# Editing a minibinder against an HAD-IB family phosphatase

The target is an HAD-IB family phosphatase from a Dehalococcoidia bacterium.

Target sequence: MHSRPKTLVQCDFDGTVTIGDVGFMLLDGFASGDWRQWEKKYAASEISVGRFNTEVFSMVTADRQTMLDYIKGRVVIRPGFSDFVALCRQREFRLVIVSNGLRFYIEQVLGDIGMPTLEVYAAETDFCPDGLRVEYTGPDGSAVDSGPKNAYTDFFLAEGYRVIYIGDGRSDFLPAQRCNTIFAAADAGGLLPLCRRENVQCHPYTSFHDIINVMEKL

Starting binder sequence: NEEEFEELLSQLREVLEEMMEEGHITEEQIERLQELQDQLAEVNDGKYSNSRIFQFAMIQVLASQ

Computed backbone of the complex, before any changes:
């Protein structure tokens, strides 16, 4: 007589819940310098996500409301996310957004689509006149220069969860490969090609309905 | 060149649209995306990341729906 472990869904945000990167959208709209040079270094693994976000968001002096007004109507939500959230509630799965992005815009976007209470772990933002300050913390409250994704996956697994990982990008690979089930976006990022190259089983998706279909068979 | 890039981008949009309309994803479709990714990387010569190209294509598909 053995009960199943509780299930947690660790879900990325930018490129996963959204089509496109909302952080990059803000950088395109408000960064005073050439932030794309930093993006190239980050993509080449020459700098950490913490270093990348620190450098590029220091170029942003816009206030919180100006940035939130800018993204309103510009953010595209991946089809089926509402239905997926409803499935998680029905199945009593804990759904957690864990992101290298900034909490303030993630929570605003989720609020705008009727989901203000979803659990979010992402960078805290201080809106300084001379540039944004960003800080990632892990589950123990310590700073994490590599971002929260791997630290939270480790924490959730240590808590005894069966973890379903949903992501799109290269930064999802390390944490995802340790999870029980992986969903990798087929239309974006480097997660799917990495999983295939490294022989890590994963389920491709273009919408959350693809994810729902697979999860109904689990 | 720009003309070849735009043709590959158009083919990418067609595959993405197909995947979304069918409600399931085949290994053939994934293989086609990977081939397009390799071709776009060669033509693009590092100007844009693949994830940005794919995200742009997906937004265009959704906007045309």
């Amino acid at each position: 007589m053995h009960s199943r472990p509780k299930t947690l869904v660790q879900c990325d945000f930018d490129g996963t819940v959204t089509i496109g990167d909302v952080g990059f959208m803000l950088l395109d709209g408000f960064a005073s310098g050439d932030w794309r040079q930093w993006e190239k270094k980050y993509a080449a693994s020459e700098i950490s996500v913490g270093r990348f976000n620190t450098e590029v968001f220091s170029m942003v002096t816009a206030d919180r409301q100006t940035m939130l007004d800018y993204i309103k109507g510009r953010v595209v939500i991946r089809p089926g996310f509402s239905d997926f959230v409803a499935l998680c509630r029905q199945r009593e799965f804990r759904l957690v957004i864990v992101s290298n992005g900034l909490r303030f815009y993630i929570e605003q976007v989720l609020g705008d689509i009727g989901m203000p209470t979803l659990e979010v772990y992402a960078a805290e933002t201080d809106f300084c006149p001379d540039g944004l300050r960003v800080e990632y913390t892990g589950p123990d409250g310590s700073a994490v220069d590599s971002g929260p994704k791997n630290a939270y996956t480790d924490f959730f697994l240590a808590e005894g969860y069966r973890v379903i990982y949903i992501g799109d990008g290269r930064s999802d690979f390390l944490p995802a490969q340790r999870c029980n089930t992986i969903f990798a976006a087929a239309d974006a990022g480097g997660l799917l090609p990495l999983c295939r190259r490294e022989n890590v089983q994963c389920h491709p998706y273009t919408s959350f309905h693809d994810i729902i279909n697979v999860m109904e068979k689990l | 060149n720009e003309e070849e890039f735009e043709e590959l981008l158009s083919q990418l949009r067609e595959v993405l649209e197909e995947m979304m309309e069918e409600g399931h994803i085949t290994e053939e479709q994934i293989e086609r995306l990977q081939e397009l990714q390799d071709q776009l990387a060669e033509v693009n010569d590092g100007k844009y990341s693949n994830s940005r190209i794919f995200q742009f294509a997906m937004i265009q598909v959704l906007a045309s729906q």

Every structure and outcome here is a computed prediction, and none comes from a binding measurement.

1. What does Q55A do in the binder's third helix? The calculation favors it. The glutamine lies against target G20, whereas the alanine meets target I19. A small side chain may fit more easily beside this target loop. The edit is carried forward.

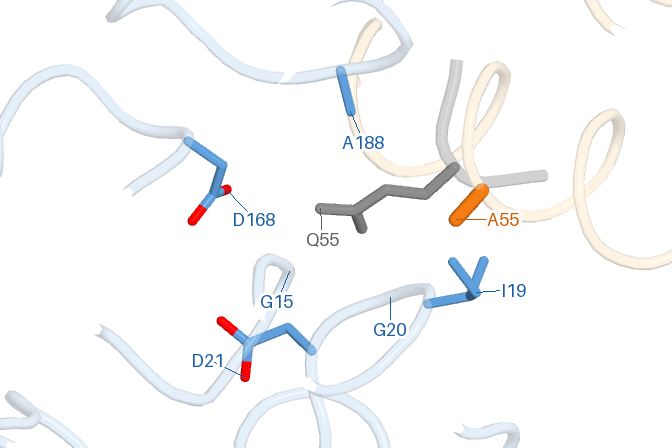
Q55A near target I19, G20 and D21, with the old side chain gray, the new one orange and target residues blue. Only one of the repeated predictions is pictured each time, with dashes for its possible hydrogen bonds; some don't hold up in repeat predictions, and the text doesn't count them.

2. How do L16V, E27S and M58E fare together? Predicted binding is far weaker, and the mutant cannot be placed reliably. Beforehand, binder L16 touches target D187, E27 forms a salt bridge with target R196, and M58 rests against target I19 and D187. A glutamate beside a hydrophobic residue and an aspartate could be costly, but no edit is isolated. All are dropped.

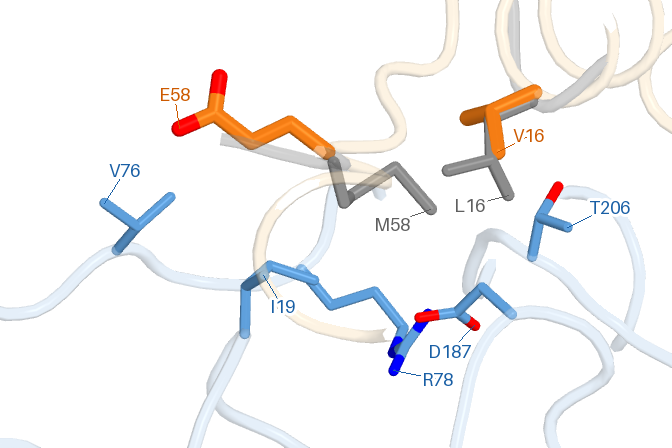
M58E and L16V, laid onto the earlier pose, near target I19, V76, D187 and T206.

3. What about L16Y alone, in the first helix? It ranks far worse and is set aside. The tyrosine keeps the leucine's contact with target D187 and adds a hydrogen bond to it. Elsewhere, binder I30 leaves target L192 and binder L62 leaves target P79, but other contacts form, so the size of the drop is unexplained.

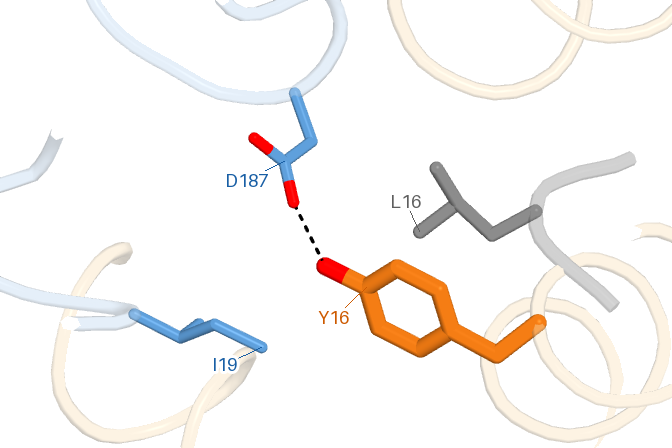
L16Y beside target I19 and D187.

4. What happens when L16Y comes with E14D and I25T? This mutant is superior by the score and becomes the best design so far. Y16 hydrogen-bonds to target D187 and now also lies against target I19 and T206. In the binder's loop, T25 trades the isoleucine's contacts with target P204 and Y205 for contact with T206 and hydrogen bonds to D210. Binder E31 takes over the salt bridge to target R196, while position 14 makes no lasting contact. The polar loop residue may seat the binder in a way that suits the tyrosine, though it is not tested alone.

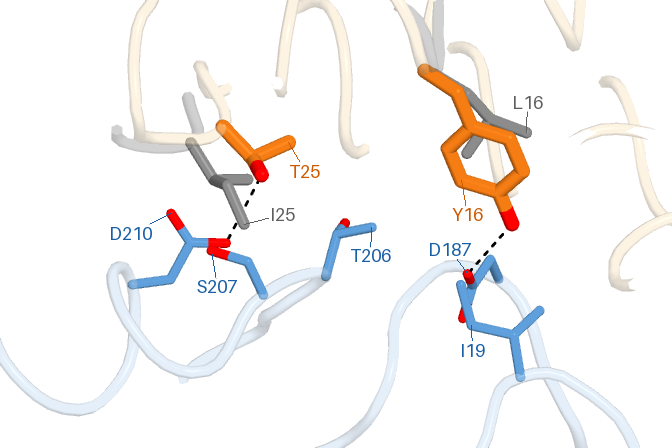
I25T and L16Y, with the old binder laid onto the new pose, near target I19, D187, T206 and D210.

5. How does the design respond to M20L, G23K and I59Q? Predicted binding is stronger, and all three are kept. L20 retains the methionine's contact with target P79. K23 lies along target H209, which the glycine only grazes, and its backbone hydrogen-bonds to target N213. Q59 stays against target V76 and adds hydrogen bonds to the backbone of target G73 and R74, which an isoleucine side chain cannot make. Any of these may contribute.

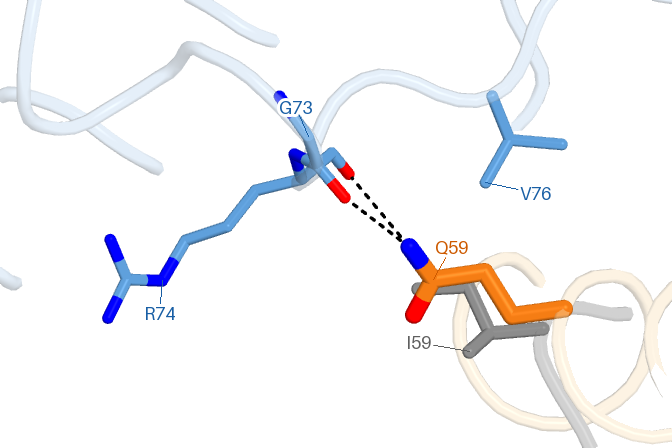
I59Q beside target G73, R74 and V76.

6. What comes of H24E, Q34N and L40M? The calculation disfavors them, so they are dropped. In the second helix, binder Q34 hydrogen-bonds to the backbone of target A186 and touches L192. The shorter asparagine only brushes A186, perhaps for lack of reach. Position 24 stays at the fringe of the interface and position 40 outside it.

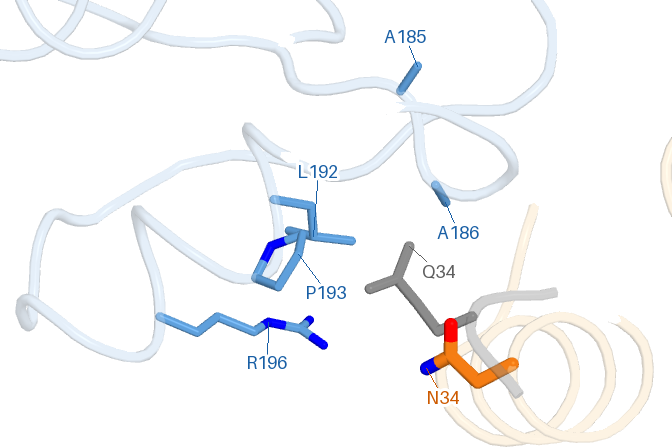
Q34N near target A186, L192 and P193.

7. And H24E by itself? It is predicted to be tolerated, with no gain, and is not adopted. Histidine and glutamate both just skim target D210 and N213. This suggests that the previous loss comes from Q34N, L40M or the combination.

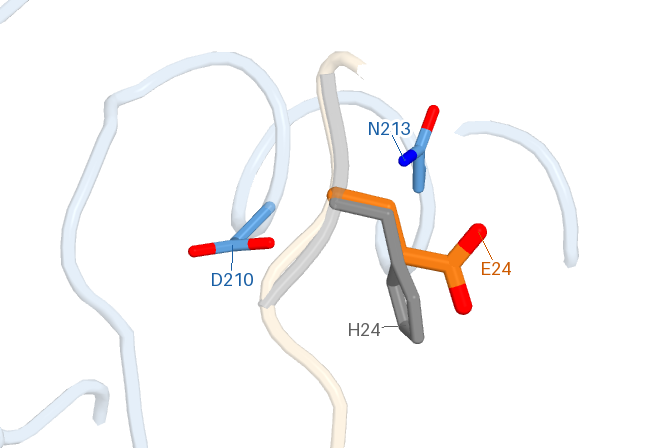
H24E near target D210 and N213.

8. Does V43A matter? The mutant ranks about the same. Neither side chain at this second-helix position has a lasting contact with the target, which fits the result. V43 stays.

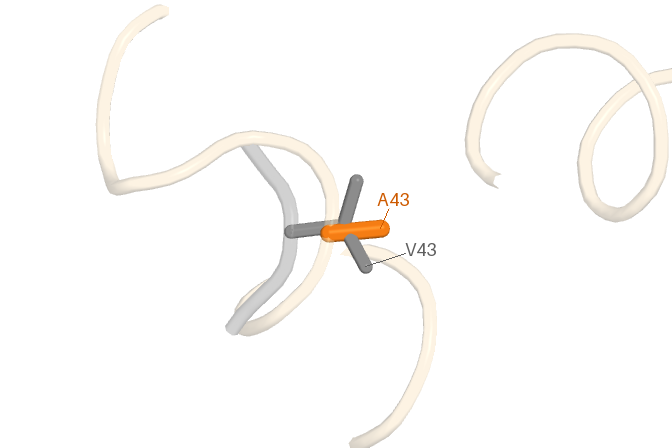
V43A, with no target residue close enough to draw.

9. What is the effect of S10A, E35D and N50K? Together they are predicted to be very damaging and are discarded. None of these positions steadily touches the target, before or after. Binder S51 loses its hydrogen bond to the backbone of target D21, while binder R52 gains a salt bridge to target D28. The neighboring K50 might disturb S51, but the contacts do not account for so large a loss.

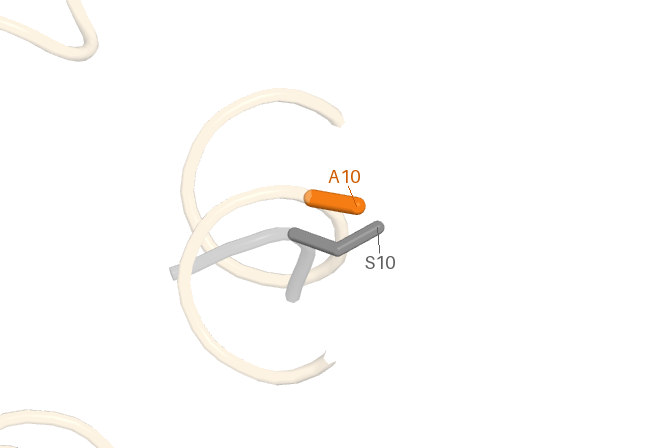
S10A, with no target residue close enough to draw.

10. How do E17A, M19I and E22N compare? The calculation is essentially indifferent, and the best design so far stands. Binder positions 17 and 22 have no regular partner on the target. I19 keeps the methionine's contact with target T206 but not with S207, so that contact appears dispensable here.

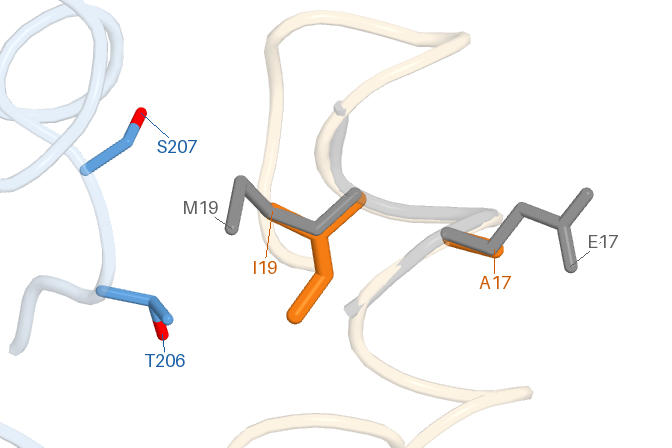
M19I and E17A near target T206 and S207.

11. What does L20A do? Predicted binding is much weaker, so the leucine stays. The alanine no longer reaches target P79. Binder Y16 also loses target T206, and binder E31 its salt bridge to target R196. This single edit suggests that hydrophobic bulk against the proline steadies the wider interface.

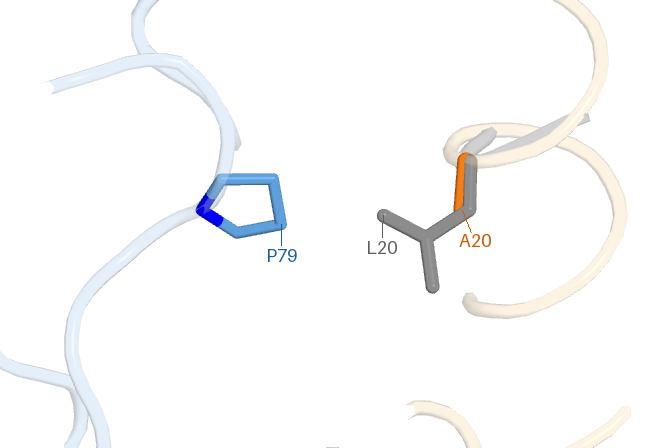
L20A near target P79.

12. How about L20W with L33R and Q34M? The mutant is far inferior by the score and is not kept. W20 spreads over target I19, P79, T206 and S207 and hydrogen-bonds to T206, but the binder shifts. R33 retains only target D187, where the leucine also meets A186 and T206. M34 loses the glutamine's hold on target A186 and L192. An oversized ring or the second-helix losses could be responsible.

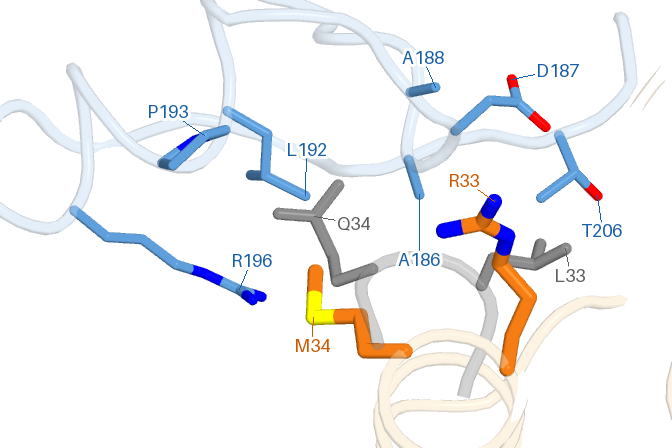
L33R and Q34M near target A186, D187, L192 and T206.

13. Does A55S change anything? It ranks level with the best design so far, which keeps its alanine. By now A55 only skirts target I19, G20 and V76. The serine adds a hydrogen bond to the I19 backbone, whose benefit may be offset by taking the hydroxyl out of water.

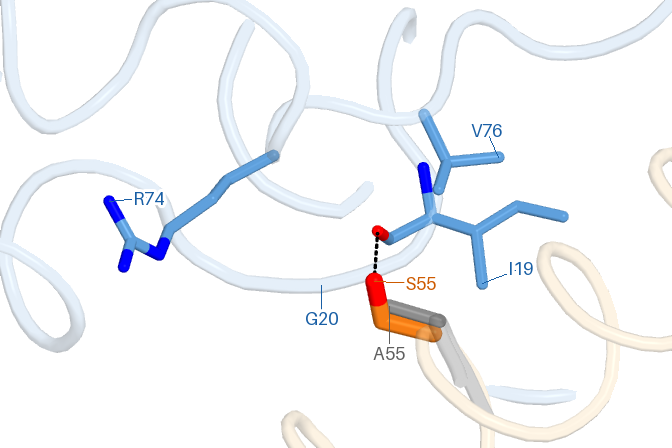
A55S near target I19, G20 and V76.

14. What follows from I30M, Q34Y and L62V? The mutant ranks worse and is dropped. M30 adds target Y205 and D210 to the isoleucine's A186 and P204. Y34 lies against target L192 and P193 but gives up the hydrogen bond to A186, and V62 loses a faint contact with target V76. Binder T25 and Q59 also lose hydrogen bonds, to target T206 and G73 respectively. The added surface seemingly does not make up for these losses.

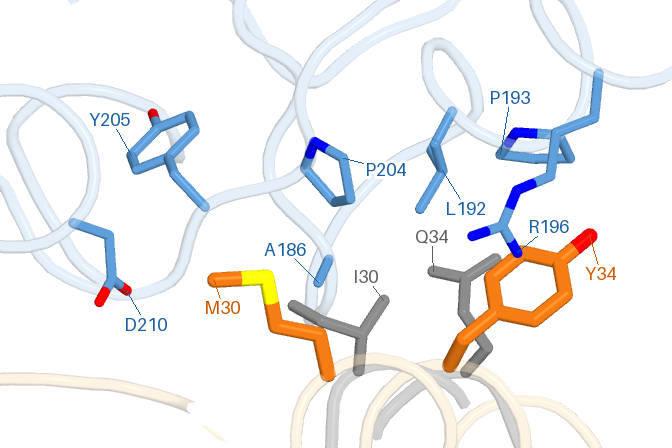
I30M and Q34Y near target A186, L192, P193 and P204.

15. And Q34Y with F54H and A55F? Predicted binding is weaker, and none is kept. Y34 touches target A186 and P193, again without the hydrogen bond. H54 keeps the phenylalanine's contact with target D187 and bonds to its backbone, while F55 reaches target I19, R74 and V76. Binder Y16 loses target T206, and the salt bridge to target R196 disappears. The new rings may nudge the binder out of position.

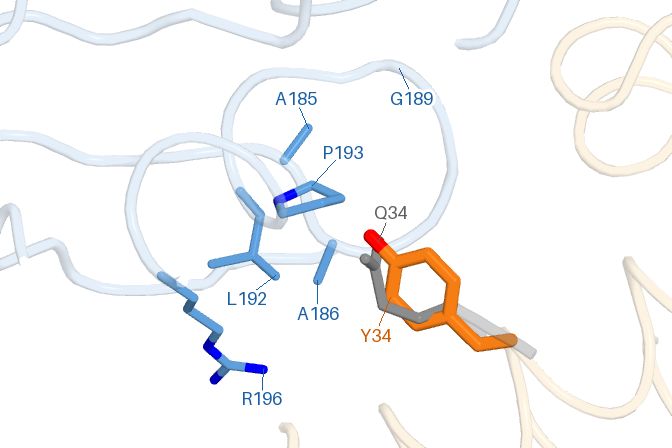
Q34Y near target A186, L192 and P193.

16. How do Q34H, Q37L and L62R fare? The calculation strongly disfavors them, and they are left out. H34 preserves the hydrogen bond to target A186 but loses L192. L37 cannot make the glutamine's own bond to the A186 backbone and hardly reaches target D187. R62 goes beyond the leucine's light touch on target V76 to bond with the V75 backbone. Weakened anchoring of the second helix is a plausible cause.

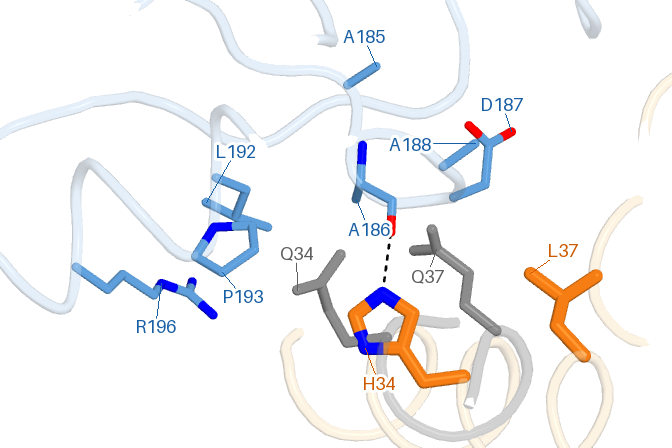
Q34H and Q37L near target A186, D187 and L192.

17. What do R52L, M58V and L62H bring? They rank far worse and are not adopted. V58 still meets target I19 and V76 but falls short of P79, which the methionine reaches. Positions 52 and 62 remain marginal, near target D28 and V76 respectively. Binder Y16 loses its hydrogen bond to target D187 and its contact with T206. As with L20A, leaving the proline less covered may matter, although M58V is not isolated.

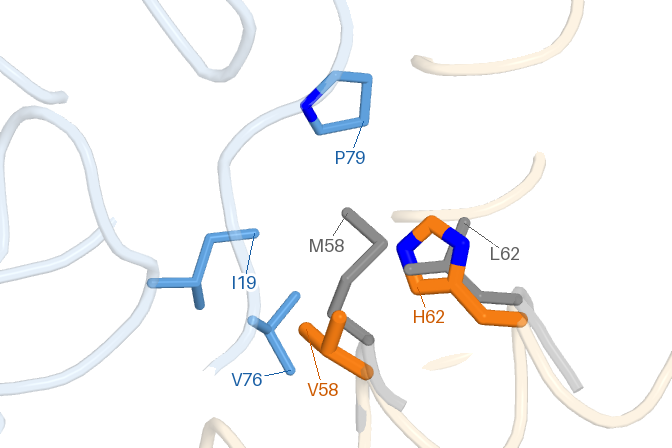
M58V and L62H near target I19, V76 and P79.

The best design overall is mutant 5, which carries E14D, L16Y, M20L, G23K, I25T, Q55A and I59Q. It ranks far better than the start, and its interface is predicted with confidence.

Final binder sequence: NEEEFEELLSQLRDVYEEMLEEKHTTEEQIERLQELQDQLAEVNDGKYSNSRIFAFAMQQVLASQ

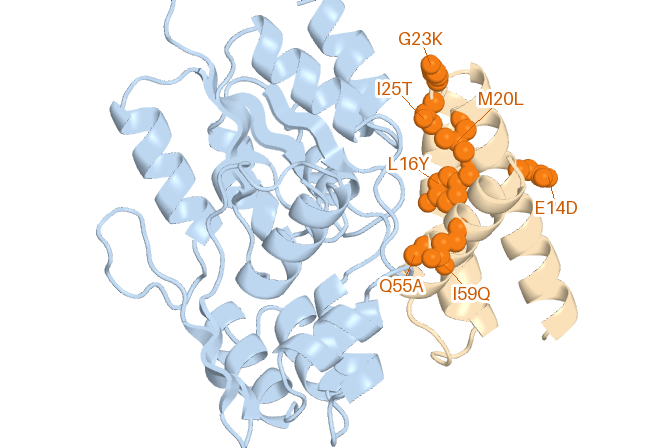
The final complex, with the target pale blue, the binder pale orange and side chains that differ from the start as orange spheres.

What does this target want from a binder? The predictions favor hydrophobic cover for its I19, V76 and P79, supplied by binder L20 and M58, with a small alanine or serine at binder position 55. Binder M19, I30, L33 and F54 add nonpolar contact around target A186, D187, P204 and T206.

They also favor well-placed polar groups, though the evidence comes from combined edits. Binder Q34 and Q37 bond to the backbone of target A186, Q59 to that of G73 and R74, and S51 to that of D21. Binder T25 engages target T206 and D210, K23 meets H209 and N213, and E31 pairs with R196. Binder Y16 bonds to target D187, but is favored only in the company of E14D and I25T.

The clearest thing to avoid is shrinking binder L20 to alanine. Every mutant replacing Q34 or M58 also ranks worse, always with other edits present. An extra hydrogen bond or a larger ring does not by itself promise stronger predicted binding, and even edits away from the interface can be costly.